User: The target is an acylphosphatase from Methanomethylovorans: MVPEYPFMDDGRVLIEVRVCGRVQGVFFRQFTKNTAQELGIVGYARNLSDGCVQVLAEGPKQFVDAFVQRLRVGPPLSRVDSLDVEWKQPSGEFTSFVIRR

The starting binder is this nanobody: EVQLVESGGGLVQPGGSLTLSCAASGFTVSRNIMAWYRQAPGKKRELVAGIMKSGITVYMDSVKGRFTISRDNAKNSVYLQMNSLRAEDTAVYYCATVKLPPSRGYLEVIPLLWGQGTLVTVSS

Where does it sit?

Advisor: All structures and binding outcomes here are computed predictions, not measurements. Numbering is sequential along each chain, without an antibody scheme.

The binder's CDR2 loop lies against target helices, with Met52, Ile56 and Val58 covering a patch around target Leu39 and Phe63. CDR3 reaches target Phe7, Arg12 and Leu39. The framework meets target Tyr5 and Phe7 and forms salt bridges with Lys61 and Asp65.

User: Each trial mutates the reference, the best binder so far. What comes of Ser54 to Lys, Val98 to Ile and Val109 to Ile?

Advisor: Predicted binding is improved, and this becomes the reference. The pose shifts: position 109 leaves target Phe7 for Phe63, which Ile98 also grazes. Lys54 keeps the backbone hydrogen bond to target Glu38 but trades the side-chain one for packing. Fuller hydrophobic cover of Phe63 may help, though no mutation is isolated.

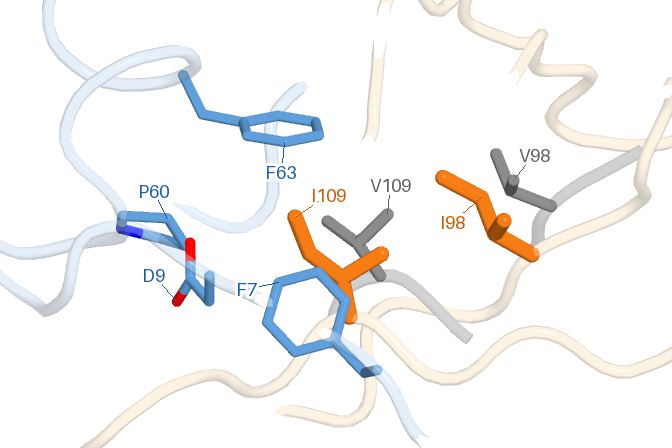
Val109 to Ile and Val98 to Ile near target Phe7 and Phe63, with old side chains gray, new ones orange and target residues blue. These views use one predicted model apiece and draw its polar contacts as dashes; the description keeps to bonds found in a majority of the models.

User: What about Arg31 to Ser, Asn32 to Tyr and Pro101 to Phe?

Advisor: Predicted binding is essentially unchanged, so the reference stays. None of these CDR1 and CDR3 positions holds a steady contact with the target, before or after.

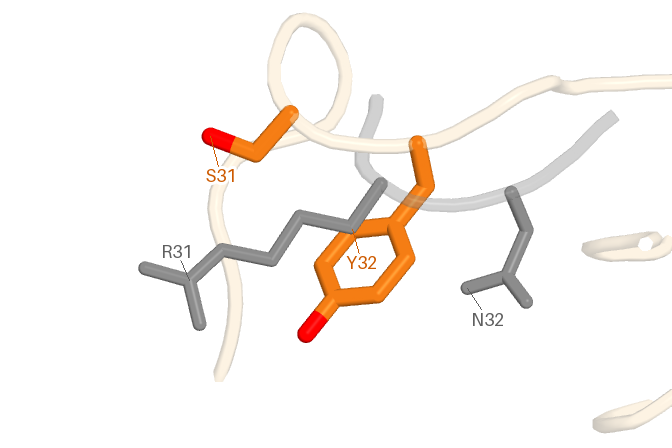
Arg31 to Ser and Asn32 to Tyr, with no target residue close enough to draw.

User: And Lys54 to Leu, Ile56 to Arg and Ile109 to Phe?

Advisor: The variant underperforms badly in silico and cannot be placed reliably. In the reference, Ile56 rests against target Glu38, Leu39 and Arg70. Arginine would bring charge beside a leucine and another arginine, a plausible problem, although the other mutations may contribute.

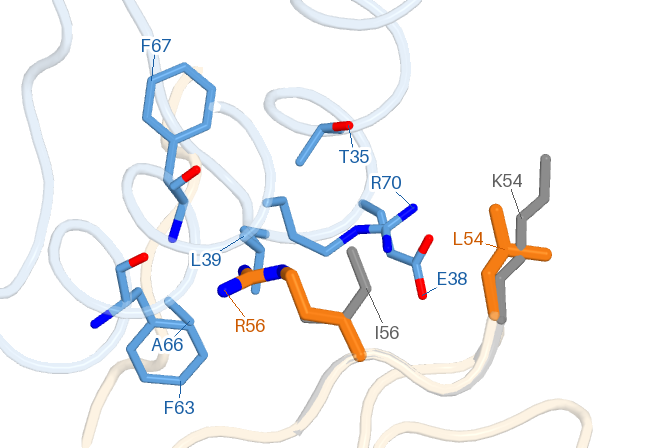
Ile56 to Arg and Lys54 to Leu, laid onto the reference pose near target Glu38, Leu39 and Arg70.

User: How do Arg31 to Ser, Pro101 to Phe and Glu108 to Thr fare?

Advisor: This design is predicted to bind more tightly, and all three are carried forward. Thr108 meets target Phe7, where glutamate has no lasting contact, while positions 31 and 101 stay off the target. Their mutations also occur in the earlier neutral trial, which points tentatively to threonine, perhaps because an uncharged residue suits an aromatic neighbor.

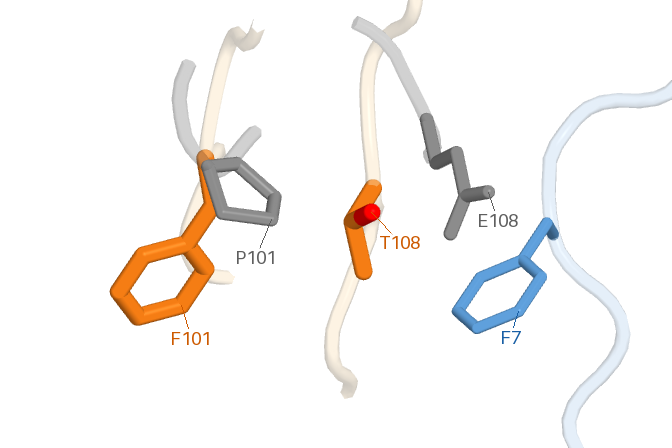
Glu108 to Thr and Pro101 to Phe, with target Phe7.

User: What does Tyr59 to Thr do alone?

Advisor: It outperforms the reference in silico and replaces it. Either residue only brushes target Gln62, but binder Met60 and Asp61 now settle against that glutamine. The smaller side chain may let this stretch beside CDR2 sit closer.

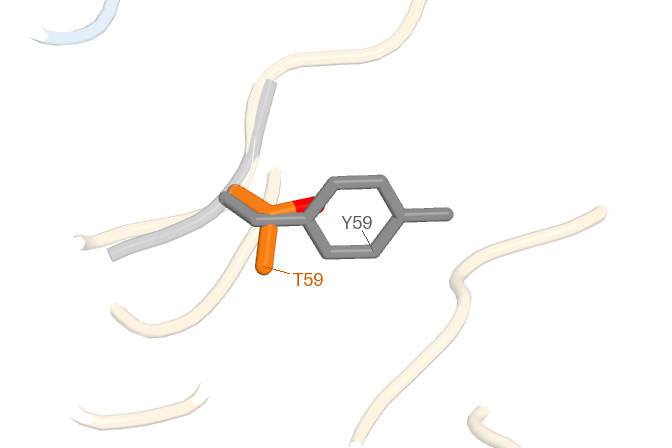
Tyr59 to Thr, with no target residue within drawing range.

User: And Val58 to Glu?

Advisor: Predicted binding is sharply reduced, with no dependable pose, so valine stays. It lies against target Gln62 and Phe63, where a carboxylate would probably shed water without gaining a charged partner.

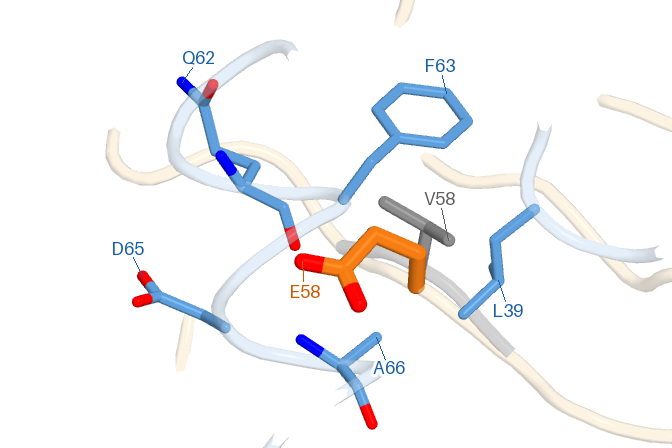
Val58 to Glu, laid onto the reference pose near target Gln62 and Phe63.

User: What about Thr108 to Asn?

Advisor: It performs about the same in silico and is not kept. In the current reference, Thr108 no longer touches the target steadily, and asparagine only skims target Phe7. That contact therefore seems dispensable, and the earlier gain may owe more to removing glutamate.

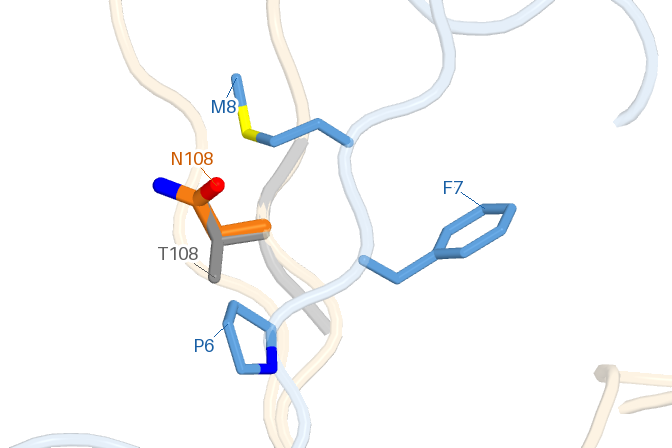
Thr108 to Asn beside target Pro6, Phe7 and Met8.

User: How does Arg104 to Tyr fare?

Advisor: Predicted binding holds level, and arginine stays. Both residues lie against target Gly92 and Thr95. The hydrogen bond to Gly92's backbone gives way to bonds from the tyrosine's backbone to target Arg12 and Phe94, possibly an even trade.

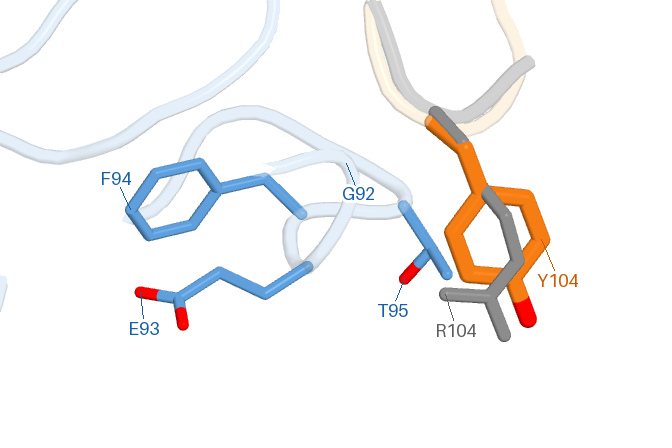
Arg104 to Tyr beside target Gly92, Phe94 and Thr95.

User: What follows from Val58 to Thr, Pro102 to Phe and Gly105 to Asp?

Advisor: The variant is predicted to bind far more weakly, and its placement is uncertain. Threonine adds polarity near target Phe63, phenylalanine adds bulk where proline meets target Gly40, and aspartate replaces a glycine close to target Glu58. Any of these could be responsible.

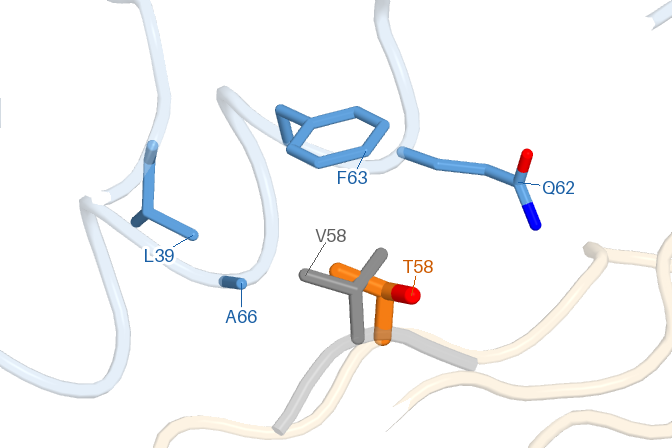
Val58 to Thr with target Leu39, Gln62, Phe63 and Ala66.

User: And Met52 to Phe, Lys54 to Ser and Tyr106 to Arg?

Advisor: There is no clear change in predicted binding, so none is kept. Phe52 adds target Phe63 to its contacts, and Ser54 regains its side-chain hydrogen bond to target Glu38. Arg106 loses tyrosine's hydrogen bond and packing with target Arg12. Gains and losses may cancel.

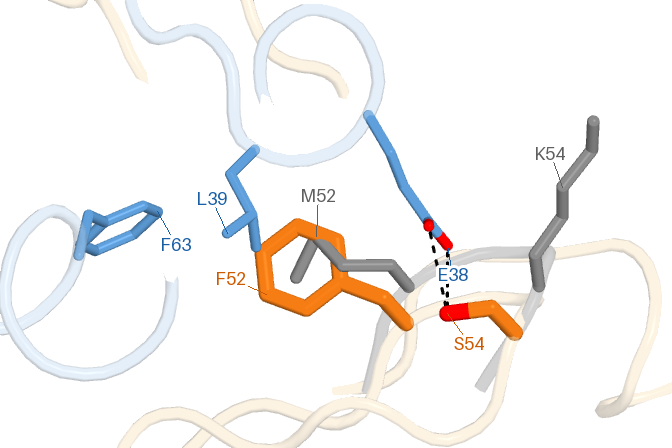
Met52 to Phe and Lys54 to Ser near target Glu38, Leu39 and Phe63.

User: What about Ile56 to Arg, Tyr106 to Arg and Ile109 to Arg?

Advisor: Predicted binding is greatly reduced, and no trustworthy pose emerges. Ile56 normally covers target Leu39, and Ile109 covers target Phe63. Since Arg106 appears in a tolerated variant, charge on this hydrophobic patch is the likelier cause.

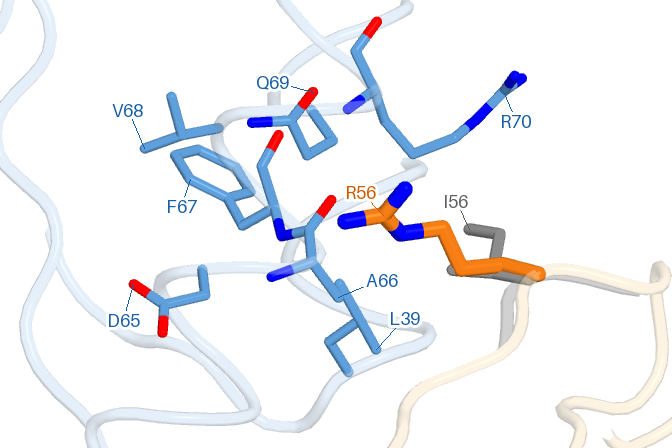
Ile56 to Arg, laid onto the reference pose near target Leu39, Ala66 and Arg70.

User: How do Lys54 to Trp, Pro102 to Ser and Pro111 to Thr fare?

Advisor: Together they underperform by a wide margin in silico. Trp54 retains the contacts with target Glu38, Ser102 adds a hydrogen bond to target Gly40's backbone, and position 111 still only grazes the target's N-terminus. Those contacts do not explain the drop, though binder Ile109 losing target Phe63 might.

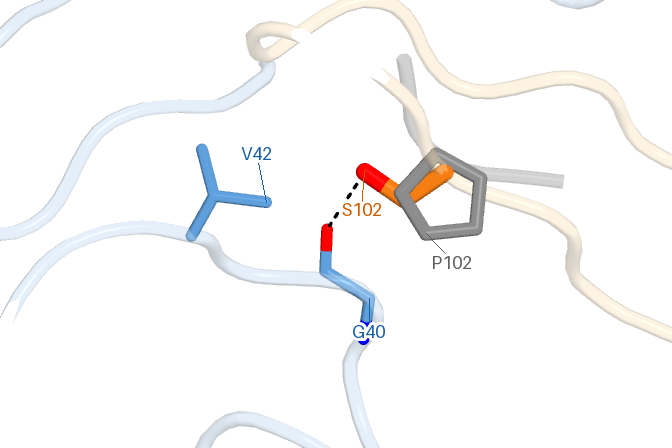
Pro102 to Ser beside target Gly40 and Val42.

User: And Ile56 to Arg, Thr57 to Trp and Arg104 to Asn?

Advisor: This binder is predicted to bind much more weakly, without a reliable pose. Thr57 has only a glancing contact with target Ala66, and position 104 tolerates at least tyrosine. Suspicion again falls on losing Ile56's fit against target Thr35, Glu38, Leu39 and Arg70, though that mutation is not isolated.

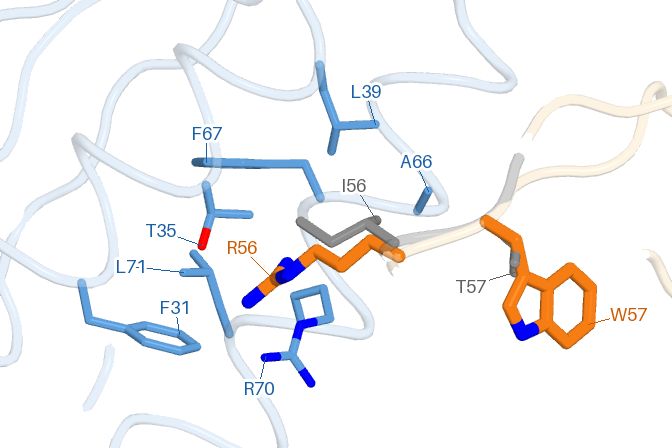
Ile56 to Arg and Thr57 to Trp, laid onto the reference pose near target Thr35, Leu39, Ala66 and Arg70.

User: What comes of Arg104 to His, Leu107 to Tyr and Ile109 to Leu?

Advisor: Predicted binding is strongly reduced. His104 keeps target Thr95 but loses Gly92, while positions 107 and 109 keep their partners. Hydrogen bonds from binder Lys53 to target Glu38 and binder Tyr106 to target Arg12 also vanish. The loops may sit less well, but the cause is unresolved.

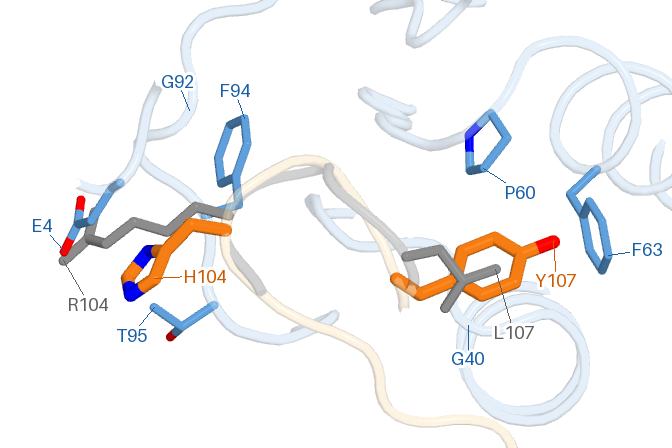
Leu107 to Tyr and Arg104 to His near target Pro60, Phe63, Gly92 and Thr95.

User: What does Leu107 to Val do alone?

Advisor: It underperforms in silico, so leucine stays. Leucine spans target Gly40, Pro60 and Phe63, whereas valine reaches only Pro60, and binder Leu47 also loses Phe63. Valine appears too short for this space.

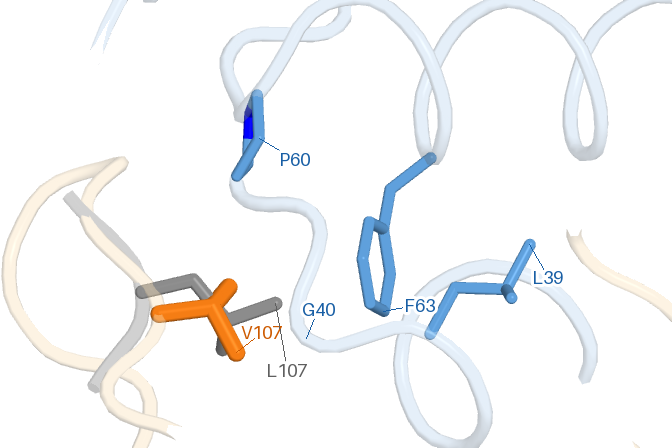
Leu107 to Val beside target Gly40, Pro60 and Phe63.

User: And Leu100 to Phe, Leu107 to Pro and Ile110 to Tyr?

Advisor: Predicted binding falls steeply. Phe100 adds target Gly40 and Tyr110 reaches target Val2 and Glu4, but Pro107 gives up target Phe63. Binder Lys64 also loses its salt bridge to target Asp65. Proline may distort CDR3, though the larger aromatics could share the blame.

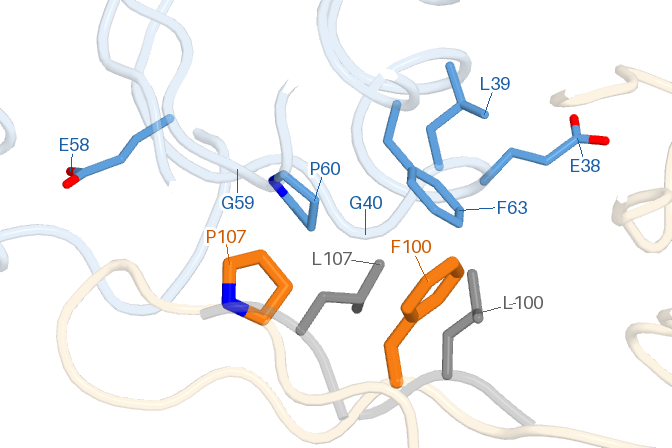
Leu107 to Pro and Leu100 to Phe near target Leu39, Gly40, Pro60 and Phe63.

User: What about Gly105 to Tyr, Tyr106 to Phe and Leu107 to Tyr?

Advisor: The variant roughly matches the reference in silico and is not kept. Phe106 loses the hydrogen bond to target Arg12, but Tyr105's backbone supplies one. Tyr107 preserves leucine's contacts and bonds to target Leu39's backbone. Tyrosine can evidently fit here, so it alone is unlikely to explain the drop seen alongside His104 and Leu109.

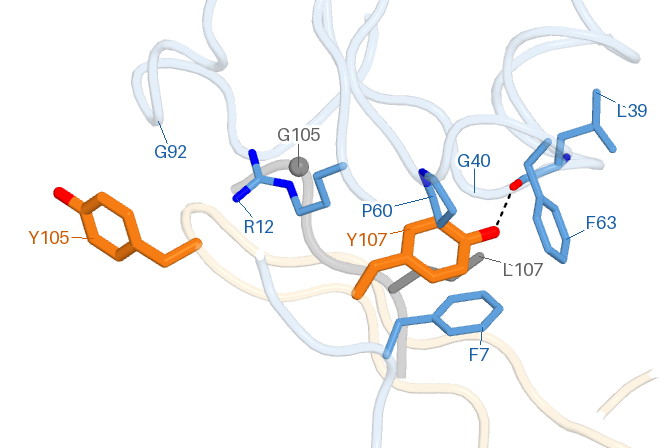
Leu107 to Tyr and Gly105 to Tyr near target Arg12, Leu39, Phe63 and Gly92.

User: Which design is best overall?

Advisor: The reference established by Tyr59 to Thr: EVQLVESGGGLVQPGGSLTLSCAASGFTVSSNIMAWYRQAPGKKRELVAGIMKKGITVTMDSVKGRFTISRDNAKNSVYLQMNSLRAEDTAVYYCATIKLFPSRGYLTIIPLLWGQGTLVTVSS

It also carries Ser31, Lys54, Ile98, Phe101, Thr108 and Ile109. It is predicted to bind far more tightly than the start, with a confidently modelled interface.

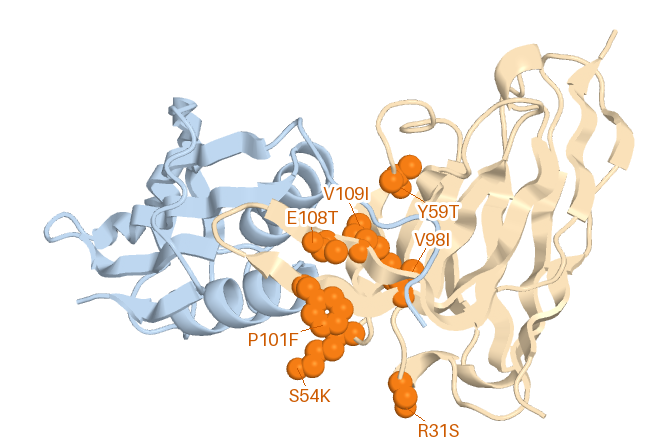
The final complex, with the target pale blue, the binder pale orange and side chains that differ from the start as orange spheres.

User: What does this target want from a binder?

Advisor: The predictions favor hydrophobic cover over target Leu39 and Phe63, supplied by binder Leu47, Met52, Ile56, Val58, Leu100, Leu107 and Ile109. Single mutations support a nonpolar residue at 58, enough reach at 107, and threonine over tyrosine at 59.

Around that core, the best model has CDR2 backbone hydrogen bonds to target Glu38, CDR3 contacts with target Arg12 and Gly92, and framework salt bridges to target Lys61 and Asp65. Binder positions 54, 104 and 106 accept some variety, and 108 seems to prefer a neutral side chain.

The predictions argue against shortening 107 or placing charge at 58 and, less directly, at 56 or 109. They also suggest that extra contacts at the rim do not make up for lost packing on target Phe63.